A proline on the edge of a target strand offers its backbone for hydrogen bonding while aromatic side chains from a nanobody gather around its ring. It belongs to a bacterial oxidoreductase of the SgcJ/EcaC family.

Target sequence: MSETKEAGVRAAIQAFHKAFDDGFTGPAEYATEDWNHINPYGGRDRGREATLKTVRQVHQTFLKGTTDTIEDMDIRFATTDVAVATVISVMSPFTSPDGVKHGVERHIRTFVVTKRGDRWLIMQDHNTTIVDLSR

Starting nanobody (VHH) sequence: EVQLVESGGGLVQPGGSLRLSCAASGFTFSNLDASWVRQAPGKGLEWVSYISSDGSKINYADSVKGRFTISRDNSKNTLYLQMNSLRAEDTASYYCARFPERDFFKFVWGQGTLVTVSS

Computed backbone of the complex, before any changes:
């Protein structure tokens, strides 16, 4: 039982990161229709349709060709049907629209994953860029 | 409704000049950073130039430094790109983009204006 539900949560999160690397061109079957997406700058997209519109645009422009590779995943179950996962990932370099060159960045992302029917689906993700605090 | 409308593109010979304009409406342009980006046929998007909301910071891609000048007139909600010494490799659709200083994921861009540099 726990191996089956953990596998479902892991599969949804892995599908999200595969979609990232593919520029979010697919229909986002790993996410709920009411998916909330929060970017590292505090911007929020409410709903799967709005999220796909935004992420496809950035992945067709300044994030084109970038990857976001999972480095670590910690899954906790709040209930039998709700998981909270923490994922650390490594994002490849890009140039932002202000001309700033970003090297390799590490991100920490919280996923809220819920069981809908027989599938585990992402209902929310919240990304934060990991920064060097020695400055 | 937020809109960005580029104009000023056209056909020009190598060595020539064009001035692009971008008219902004439906938002407070003076509070936002802005950029010019371009897309050559069959290629990915290339960043060209950036100007901060108050005009105090300006950056250019190496490929255009010394030839292009970005400016803005916040009283007219307009962004400009003066393009001099144009080359064939400058052929592209040019788009203006605006974004909040701290959230470039929320950028908006227009429909573009085509610049063709050809003999």
């Amino acid at each position: 039982m726990s191996e089956t539900k953990e596998a479902g949560v892991r599969a949804a999160i892995q599908a999200f990161h595969k979609a990232f690397d593919d520029g979010f061109t697919g229909p986002a079957e790993y996410a709920t229709e009411d998916w909330n997406h929060i970017n590292p700058y505090g911007g929020r997209d409410r709903g799967r349709e709005a999220t796909l519109k935004t992420v496809r645009q950035v992945h067709q422009t300044f994030l084109k060709g970038t990857t976001d590779t999972i480095e670590d995943m910690d899954i906790r179950f709040a209930t039998t049907d709700v998981a909270v996962a923490t994922v650390i990932s490594v994002m490849s370099p890009f140039t932002s629209p202000d001309g700033v060159k970003h090297g390799v960045e590490r991100h920490i992302r919280t996923f809220v994953v819920t069981k809908r029917g027989d599938r585990w689906l992402i209902m929310q993700d919240h990304n934060t860029t990991i920064v060097d605090l020695s400055r | 409704e937020v809109q960005l409308v580029e104009s000023g593109g056209g056909l020009v010979q190598p060595g020539g000049s064009l001035r692009l304009s971008c008219a902004a409406s439906g938002f407070t342009f003076s509070n936002l950073d802005a950029s010019w980006v371009r897309q050559a046929p069959g290629k990915g998007l290339e960043w060209v130039s950036y100007i901060s909301s108050d005009g105090s910071k300006i950056n250019y891609a190496d490929s255009v430094k010394g030839r292009f000048t970005i400016s803005r007139d916040n009283s007219k909600n307009t962004l400009y790109l003066q393009m001099n010494s144009l080359r064939a490799e400058d052929t592209a659709s040019y788009y203006c983009a605006r974004f909040p200083e701290r959230d470039f994921f929320k950028f908006v861009w227009g429909q573009g204006t085509l610049v063709t540099v050809s003999s």

That proline is the target's Pro97. At the start, the binder's Ser35 and Trp47 hydrogen-bond to its backbone, and the binder's CDR3 loop spreads over the target's Tyr41, Val58 and Phe62. Numbering runs sequentially along each chain rather than by an antibody scheme.

Every structure and effect on binding here comes from computation, and none from experiment. Each variant is built on, and compared with, the best design so far, called the template.

Q: The binder's Asp103, in CDR3, hydrogen-bonds to the target's Asn39 and rests against Tyr41. Hypothetically, would p.Asp103Val make binding worse or better?

A: Far worse, by prediction, so the template stays. The model cannot place this variant on the target with confidence. Valine has no way to supply aspartate's side-chain hydrogen bond, which is a plausible cause.

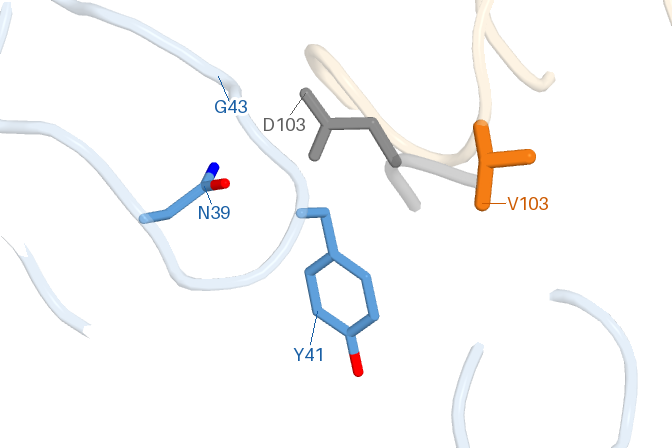
The p.Asp103Val swap, with the old side chain in gray, the new one in orange, and the target's Asn39, Tyr41 and Gly43 in blue. Dashes in these pictures mark polar contacts in a single prediction; the text goes by what most predictions agree on, which may be fewer bonds.

Q: The binder's Phe104, in CDR3, sits among the target's Tyr41, Phe62, Phe94, Ser96 and Pro97. Does p.Phe104Trp strengthen the binder's hold?

A: Yes, predicted binding strengthens, and this becomes the template. Tryptophan keeps those neighbours, reaches the target's Val58 and Leu63, and hydrogen-bonds to Tyr41. Elsewhere, the binder's Val37 meets the target's Phe62, and its Phe105 trades the target's Leu63 for Thr54. The larger ring probably fills this mostly hydrophobic space better, while bringing an NH donor that phenylalanine lacks.

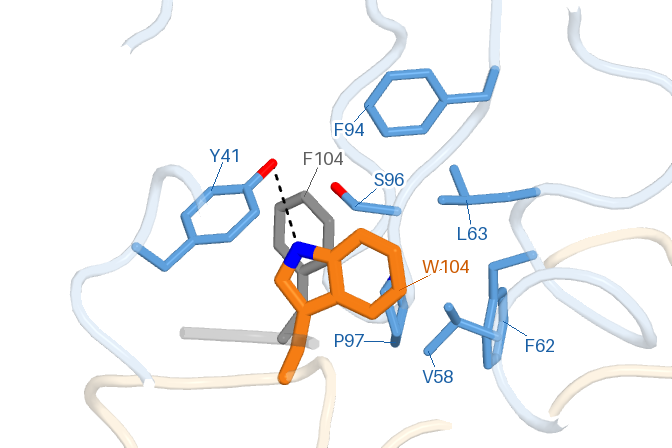
The p.Phe104Trp swap among the target's Tyr41, Val58, Phe62, Leu63 and Pro97.

Q: The binder's Thr28, in CDR1, has no lasting contact with the target. Would the nanobody bind better or worse after p.Thr28Asn?

A: Neither, it is expected to be similar, and the swap is not kept. Asparagine finds no steady partner either, so this exchange of small polar residues probably goes unnoticed by the target.

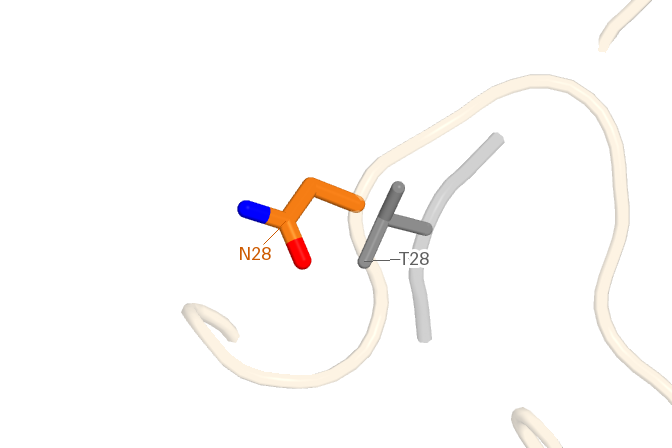
The p.Thr28Asn swap, with no target residue near enough to draw.

Q: The binder's Lys106, in CDR3, forms a salt bridge with the target's Asp45, hydrogen-bonds to the Arg44 backbone and touches Thr54. How does the p.Lys106Arg variant bind compared with the template?

A: It is predicted to bind more tightly, and takes over as the template. Arginine preserves the salt bridge and backbone bond, and turns the touch on the target's Thr54 into a hydrogen bond. Its broad guanidinium group likely serves these polar partners more easily than lysine's amine does.

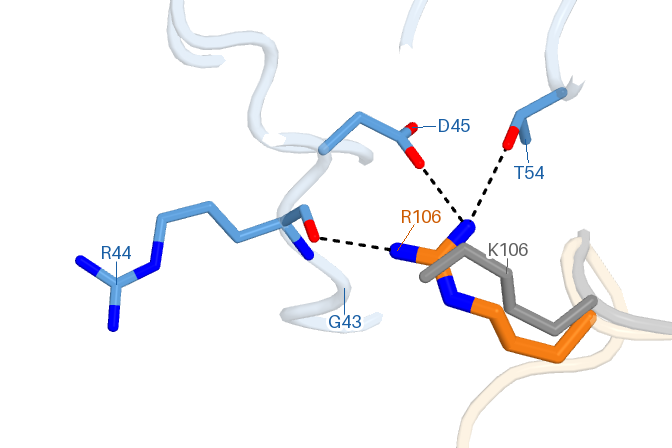
The p.Lys106Arg swap beside the target's Arg44, Asp45 and Thr54.

Q: The binder's Phe107, in CDR3, lies against the target's Gln57, Val58, Thr61 and Phe62, and its backbone hydrogen-bonds to Gln57. Does p.Phe107Asn do anything to binding at all?

A: Yes, it greatly weakens predicted binding, so Phe107 stays. No reliable arrangement of the complex emerges. A small polar amide is presumably a poor substitute for a ring on this largely nonpolar patch.

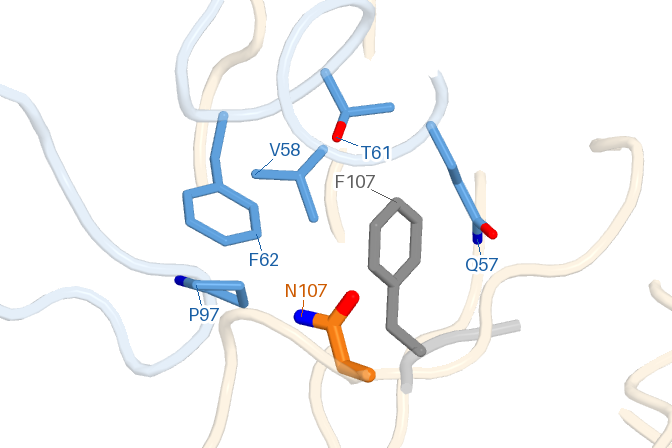
The p.Phe107Asn swap with the target's Gln57, Val58, Thr61 and Phe62.

Q: The binder's Tyr50, in CDR2, leans on the target's Asp98, while its Arg102, in CDR3, grazes the target's Tyr41. Hypothetically, would p.Tyr50Trp with p.Arg102Ser make binding worse or better?

A: Worse, in the model, and neither swap is kept. Tryptophan touches the target's Pro97 as well as Asp98, and serine still skims Tyr41. These contacts do not explain the decline, and this variant alone cannot separate the swaps.

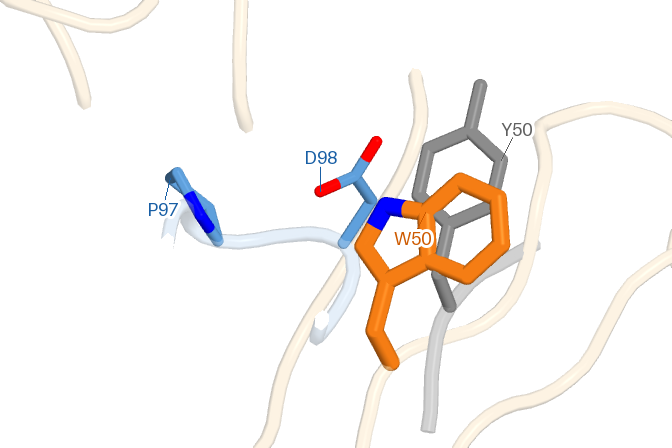
The p.Tyr50Trp swap beside the target's Pro97 and Asp98.

Q: The binder's Phe107 covers the target's Gln57, Val58, Thr61 and Phe62. Does p.Phe107Gly strengthen the hold on the target?

A: No, computed binding gets much weaker, and the template stands. Glycine only brushes the target's Gln57, without the backbone hydrogen bond. Neighbouring contacts shuffle, with the binder's Trp109 now reaching the target's Gln57 and Phe62. Together with the asparagine result, this suggests that the patch needs a bulky hydrophobic cover.

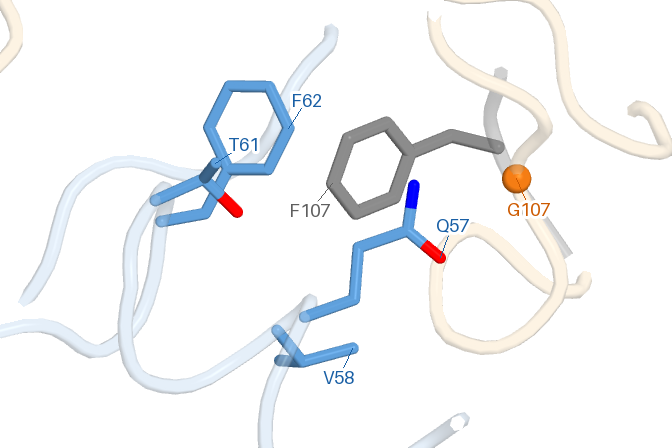
The p.Phe107Gly swap facing the target's Gln57, Val58, Thr61 and Phe62.

Q: The binder's Phe99, in CDR3, rests on the target's Pro97 and Asp98. Would the nanobody bind better or worse after p.Phe99Tyr?

A: Much worse, according to the prediction, so Phe99 remains. Tyrosine keeps the target's Pro97 but exchanges Asp98 for Phe62. Among other shifts, the binder's Trp104 loses its hydrogen bond to the target's Tyr41. There may be no comfortable place here for a polar hydroxyl.

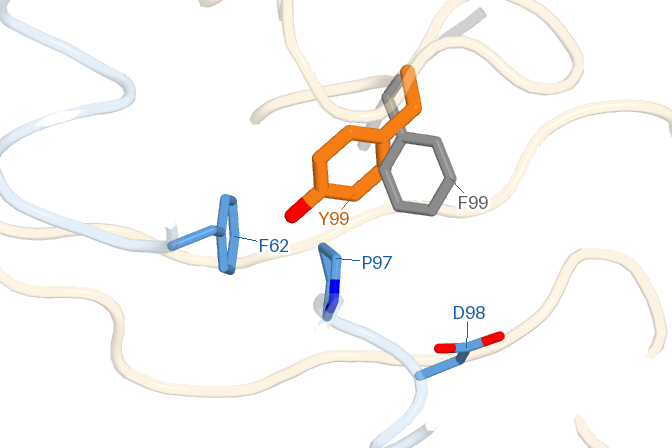
The p.Phe99Tyr swap with the target's Phe62, Pro97 and Asp98.

Q: The binder's Tyr50 lies against the target's Asp98. How does the p.Tyr50Asn variant bind compared with the template?

A: It is predicted to bind far more weakly and is set aside. Asparagine still meets the target's Asp98, but the binder's Phe99 no longer does. Tyrosine's shape may help organize this corner of the interface.

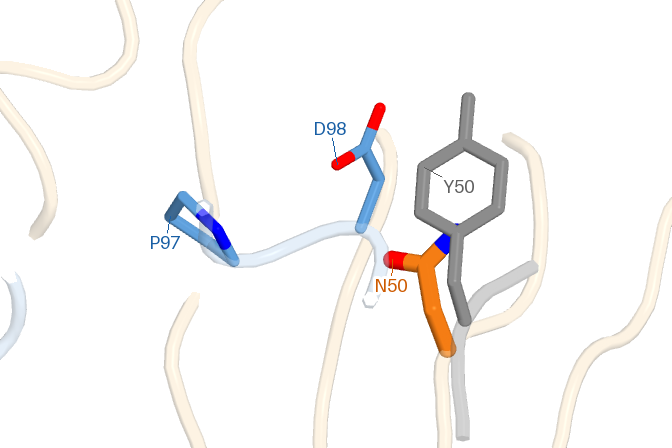
The p.Tyr50Asn swap next to the target's Pro97 and Asp98.

Q: With the binder's Tyr50 still resting on the target's Asp98, does p.Tyr50Met do anything to binding at all?

A: Yes, modelled binding weakens sharply, and tyrosine stays. Methionine makes only glancing contact with the target's Asp98. A flexible hydrophobic chain apparently cannot stand in for the flat phenol ring.

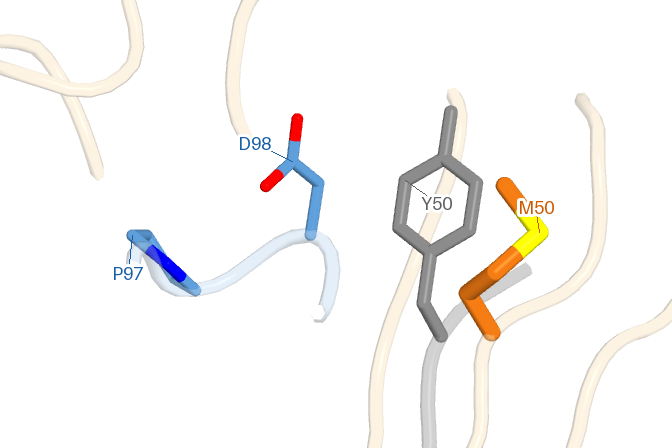
The p.Tyr50Met swap near the target's Pro97 and Asp98.

Q: In CDR3, the binder's Phe99 touches the target's Pro97 and Asp98, and its Phe105 touches the target's Asn39, Tyr41, Thr54 and Val58. Hypothetically, would p.Phe99Ser with p.Phe105Ser make binding worse or better?

A: Far worse, as computed, and both are dropped. The variant has no trustworthy placement on the target. Removing both rings probably strips away much of the hydrophobic contact surface, though each swap's share is unknown.

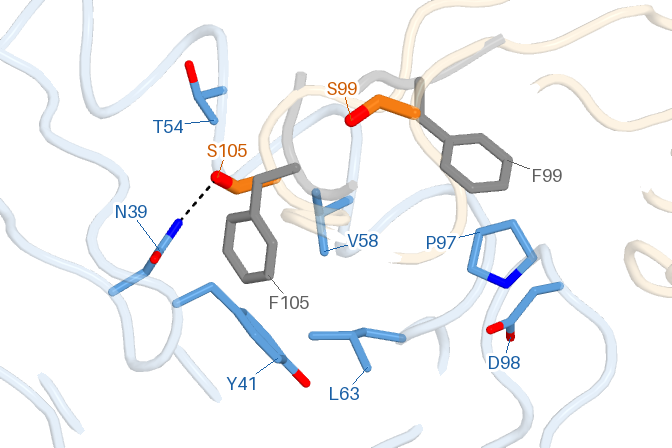
The p.Phe99Ser and p.Phe105Ser swaps with the target's Asn39, Tyr41, Thr54, Val58, Pro97 and Asp98.

Q: The binder's Tyr50 meets the target's Asp98, and its Phe105 spans the target's Asn39, Tyr41, Thr54 and Val58. Does p.Tyr50Arg with p.Phe105Leu strengthen the hold?

A: No, predicted binding gets weaker, leaving the template unchanged. Arginine touches the target's Asp98 but forms no salt bridge, despite their opposite charges. Leucine misses the target's Thr54, and the binder's Trp104 loses the target's Phe62. Looser packing may be responsible, but neither swap can be singled out.

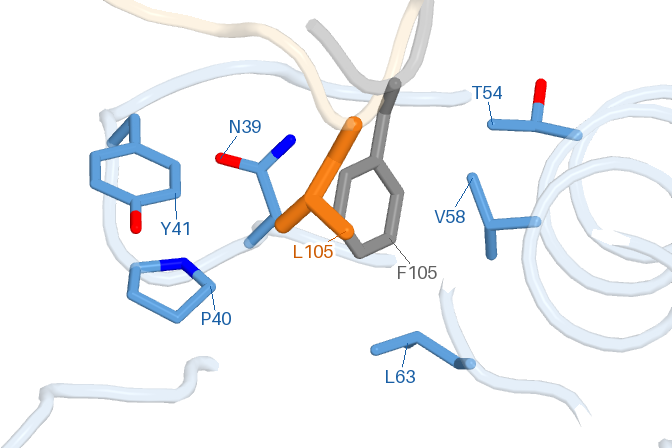
The p.Phe105Leu swap among the target's Asn39, Tyr41, Thr54 and Val58.

Q: The binder's Tyr50 has the target's Asp98 as its partner. Would the nanobody bind better or worse after p.Tyr50Trp alone?

A: Far worse, the model says, so it is not adopted. Tryptophan touches the target's Pro97 and Asp98, and the binder's Asn59 gains a hydrogen bond to that aspartate's backbone. However, the binder's Leu45 and Phe99 lose the target's Phe62 and Asp98, respectively, so the bigger ring may unsettle its neighbours. The milder decline with p.Arg102Ser present suggests that the serine cushions this swap.

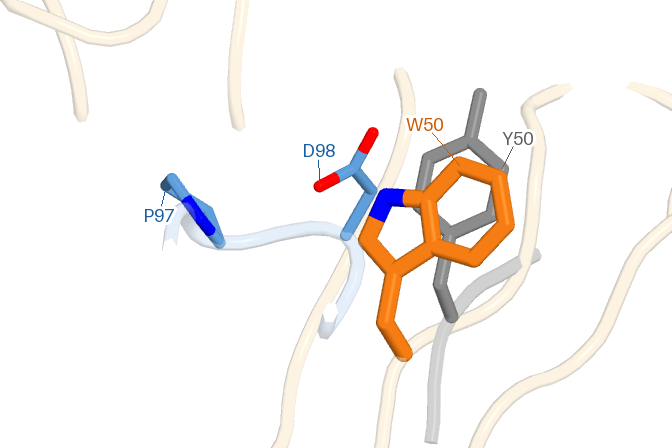
The p.Tyr50Trp swap with the target's Pro97 and Asp98.

Q: Neither the binder's Phe29, in CDR1, nor its Glu101, in CDR3, keeps steady contact with the target. How does a variant with p.Phe29Ser and p.Glu101Arg bind compared with the template?

A: It is predicted to bind far more tightly, and both swaps enter the template. Neither new residue settles against the target, and the binder's Leu45 loses the target's Phe62, so contacts do not explain the gain. Altered loop shape or a more positive charge might contribute, but the credit cannot be divided between the swaps.

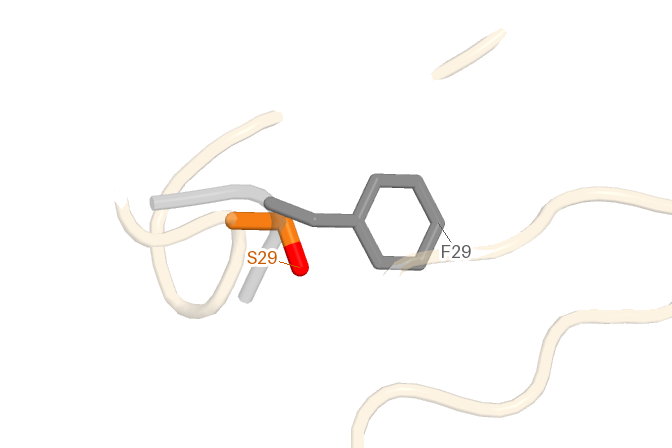
The p.Phe29Ser swap, with no target residue close enough to show.

Q: In this template, the binder's Phe99 sits against the target's Pro97. Does p.Phe99Gln do anything to binding at all?

A: Yes, expected binding falls steeply, and phenylalanine is retained. Glutamine still touches the target's Pro97, and the binder's Asn59 gains a hydrogen bond to the target's Asp98 backbone, so the contacts offer little explanation. As with tyrosine, added polarity may be unwelcome beside the proline.

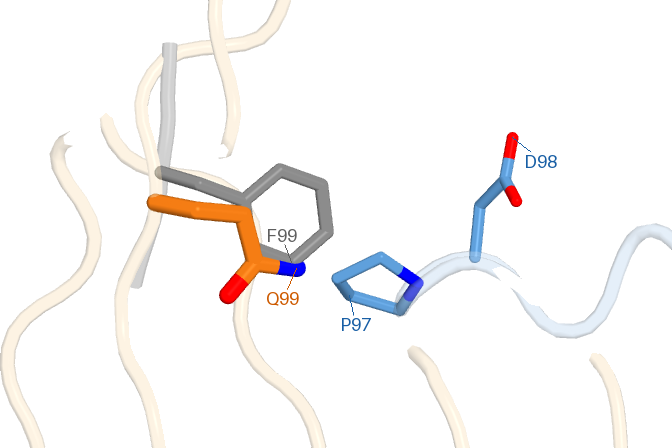
The p.Phe99Gln swap beside the target's Pro97 and Asp98.

Q: The binder's Phe105 contacts the target's Asn39, Tyr41, Thr54 and Val58. Hypothetically, would p.Phe105Pro make binding worse or better?

A: Much worse, by prediction, and the template holds. Proline reaches only the target's Tyr41, which the binder's Asp103 stops touching. It is probably too short to span the patch, and may also constrain the loop's backbone.

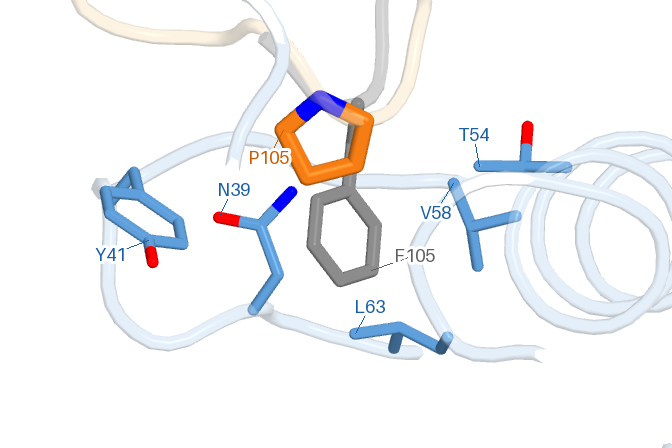
The p.Phe105Pro swap with the target's Asn39, Tyr41, Thr54 and Val58.

Q: The binder's Trp104 hydrogen-bonds to the target's Tyr41 and nestles among Val58, Phe62, Leu63, Ser96 and Pro97. Its Phe105 covers the target's Asn39, Tyr41, Thr54 and Val58. Does p.Trp104Val with p.Phe105His strengthen the hold?

A: No, modelled binding gets weaker, and neither is kept. Valine touches the target's Tyr41, Pro97 and Asp98 without the hydrogen bond, while histidine retains only Tyr41 and Val58. The binder's Trp47 loses its bond to the target's Pro97, although its Arg106 regains hydrogen bonds to the target's Arg44 backbone and Thr54 that this template lacks. Reduced hydrophobic filling is a likely cause, with the swaps' roles unresolved.

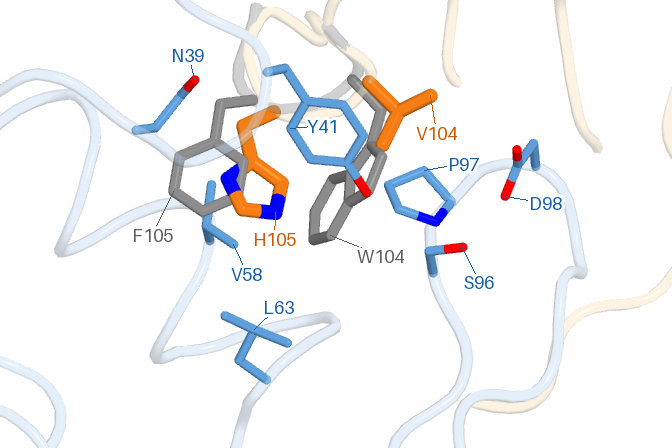
The p.Trp104Val and p.Phe105His swaps among the target's Asn39, Tyr41, Val58, Pro97 and Asp98.

The best design overall carries p.Phe29Ser, p.Glu101Arg, p.Phe104Trp and p.Lys106Arg. It is predicted to bind far better than the starting nanobody, with a confidently modelled interface.

Final sequence: EVQLVESGGGLVQPGGSLRLSCAASGFTSSNLDASWVRQAPGKGLEWVSYISSDGSKINYADSVKGRFTISRDNSKNTLYLQMNSLRAEDTASYYCARFPRRDWFRFVWGQGTLVTVSS

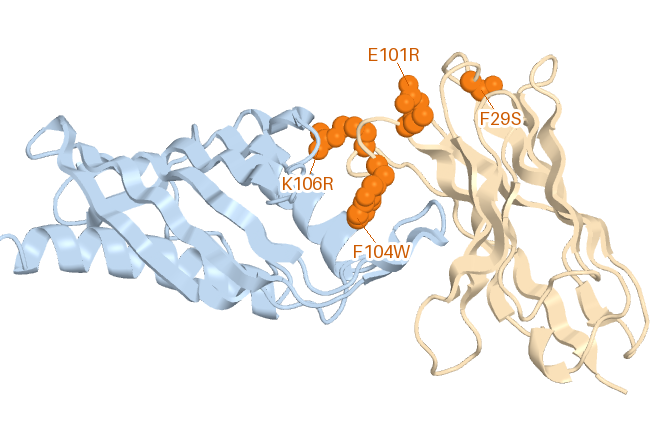
The whole final complex, with the target in pale blue, the binder in pale orange and the side chains that differ from the start as orange spheres.

For this target, the predictions favor a CDR3 rich in aromatic rings. The binder's Trp104 fills the space bounded by the target's Tyr41, Phe62 and Pro97, its Phe105 bridges the target's Tyr41 and Val58, and its Phe107 covers the target's Gln57, Val58, Thr61 and Phe62. Polar partners flank these rings: binder Asp103 for the target's Asn39, and binder Arg106 for the target's Asp45.

Around the target's Pro97 and Asp98, the predictions favor phenylalanine at binder position 99 and tyrosine at 50, where even close aromatic relatives fare poorly. The binder's Ser35 and Trp47 bond to the proline's backbone, and its Val37, Leu45 and Trp109 line the target's Thr61 and Phe62, though no swap tests them. The binder's Ser29 and Arg101 are favored as a pair, for reasons that remain unclear. The changes to avoid are shrinking the interface rings, making them more polar, enlarging the ring at binder position 50, and giving up the hydrogen-bonding side chain at 103.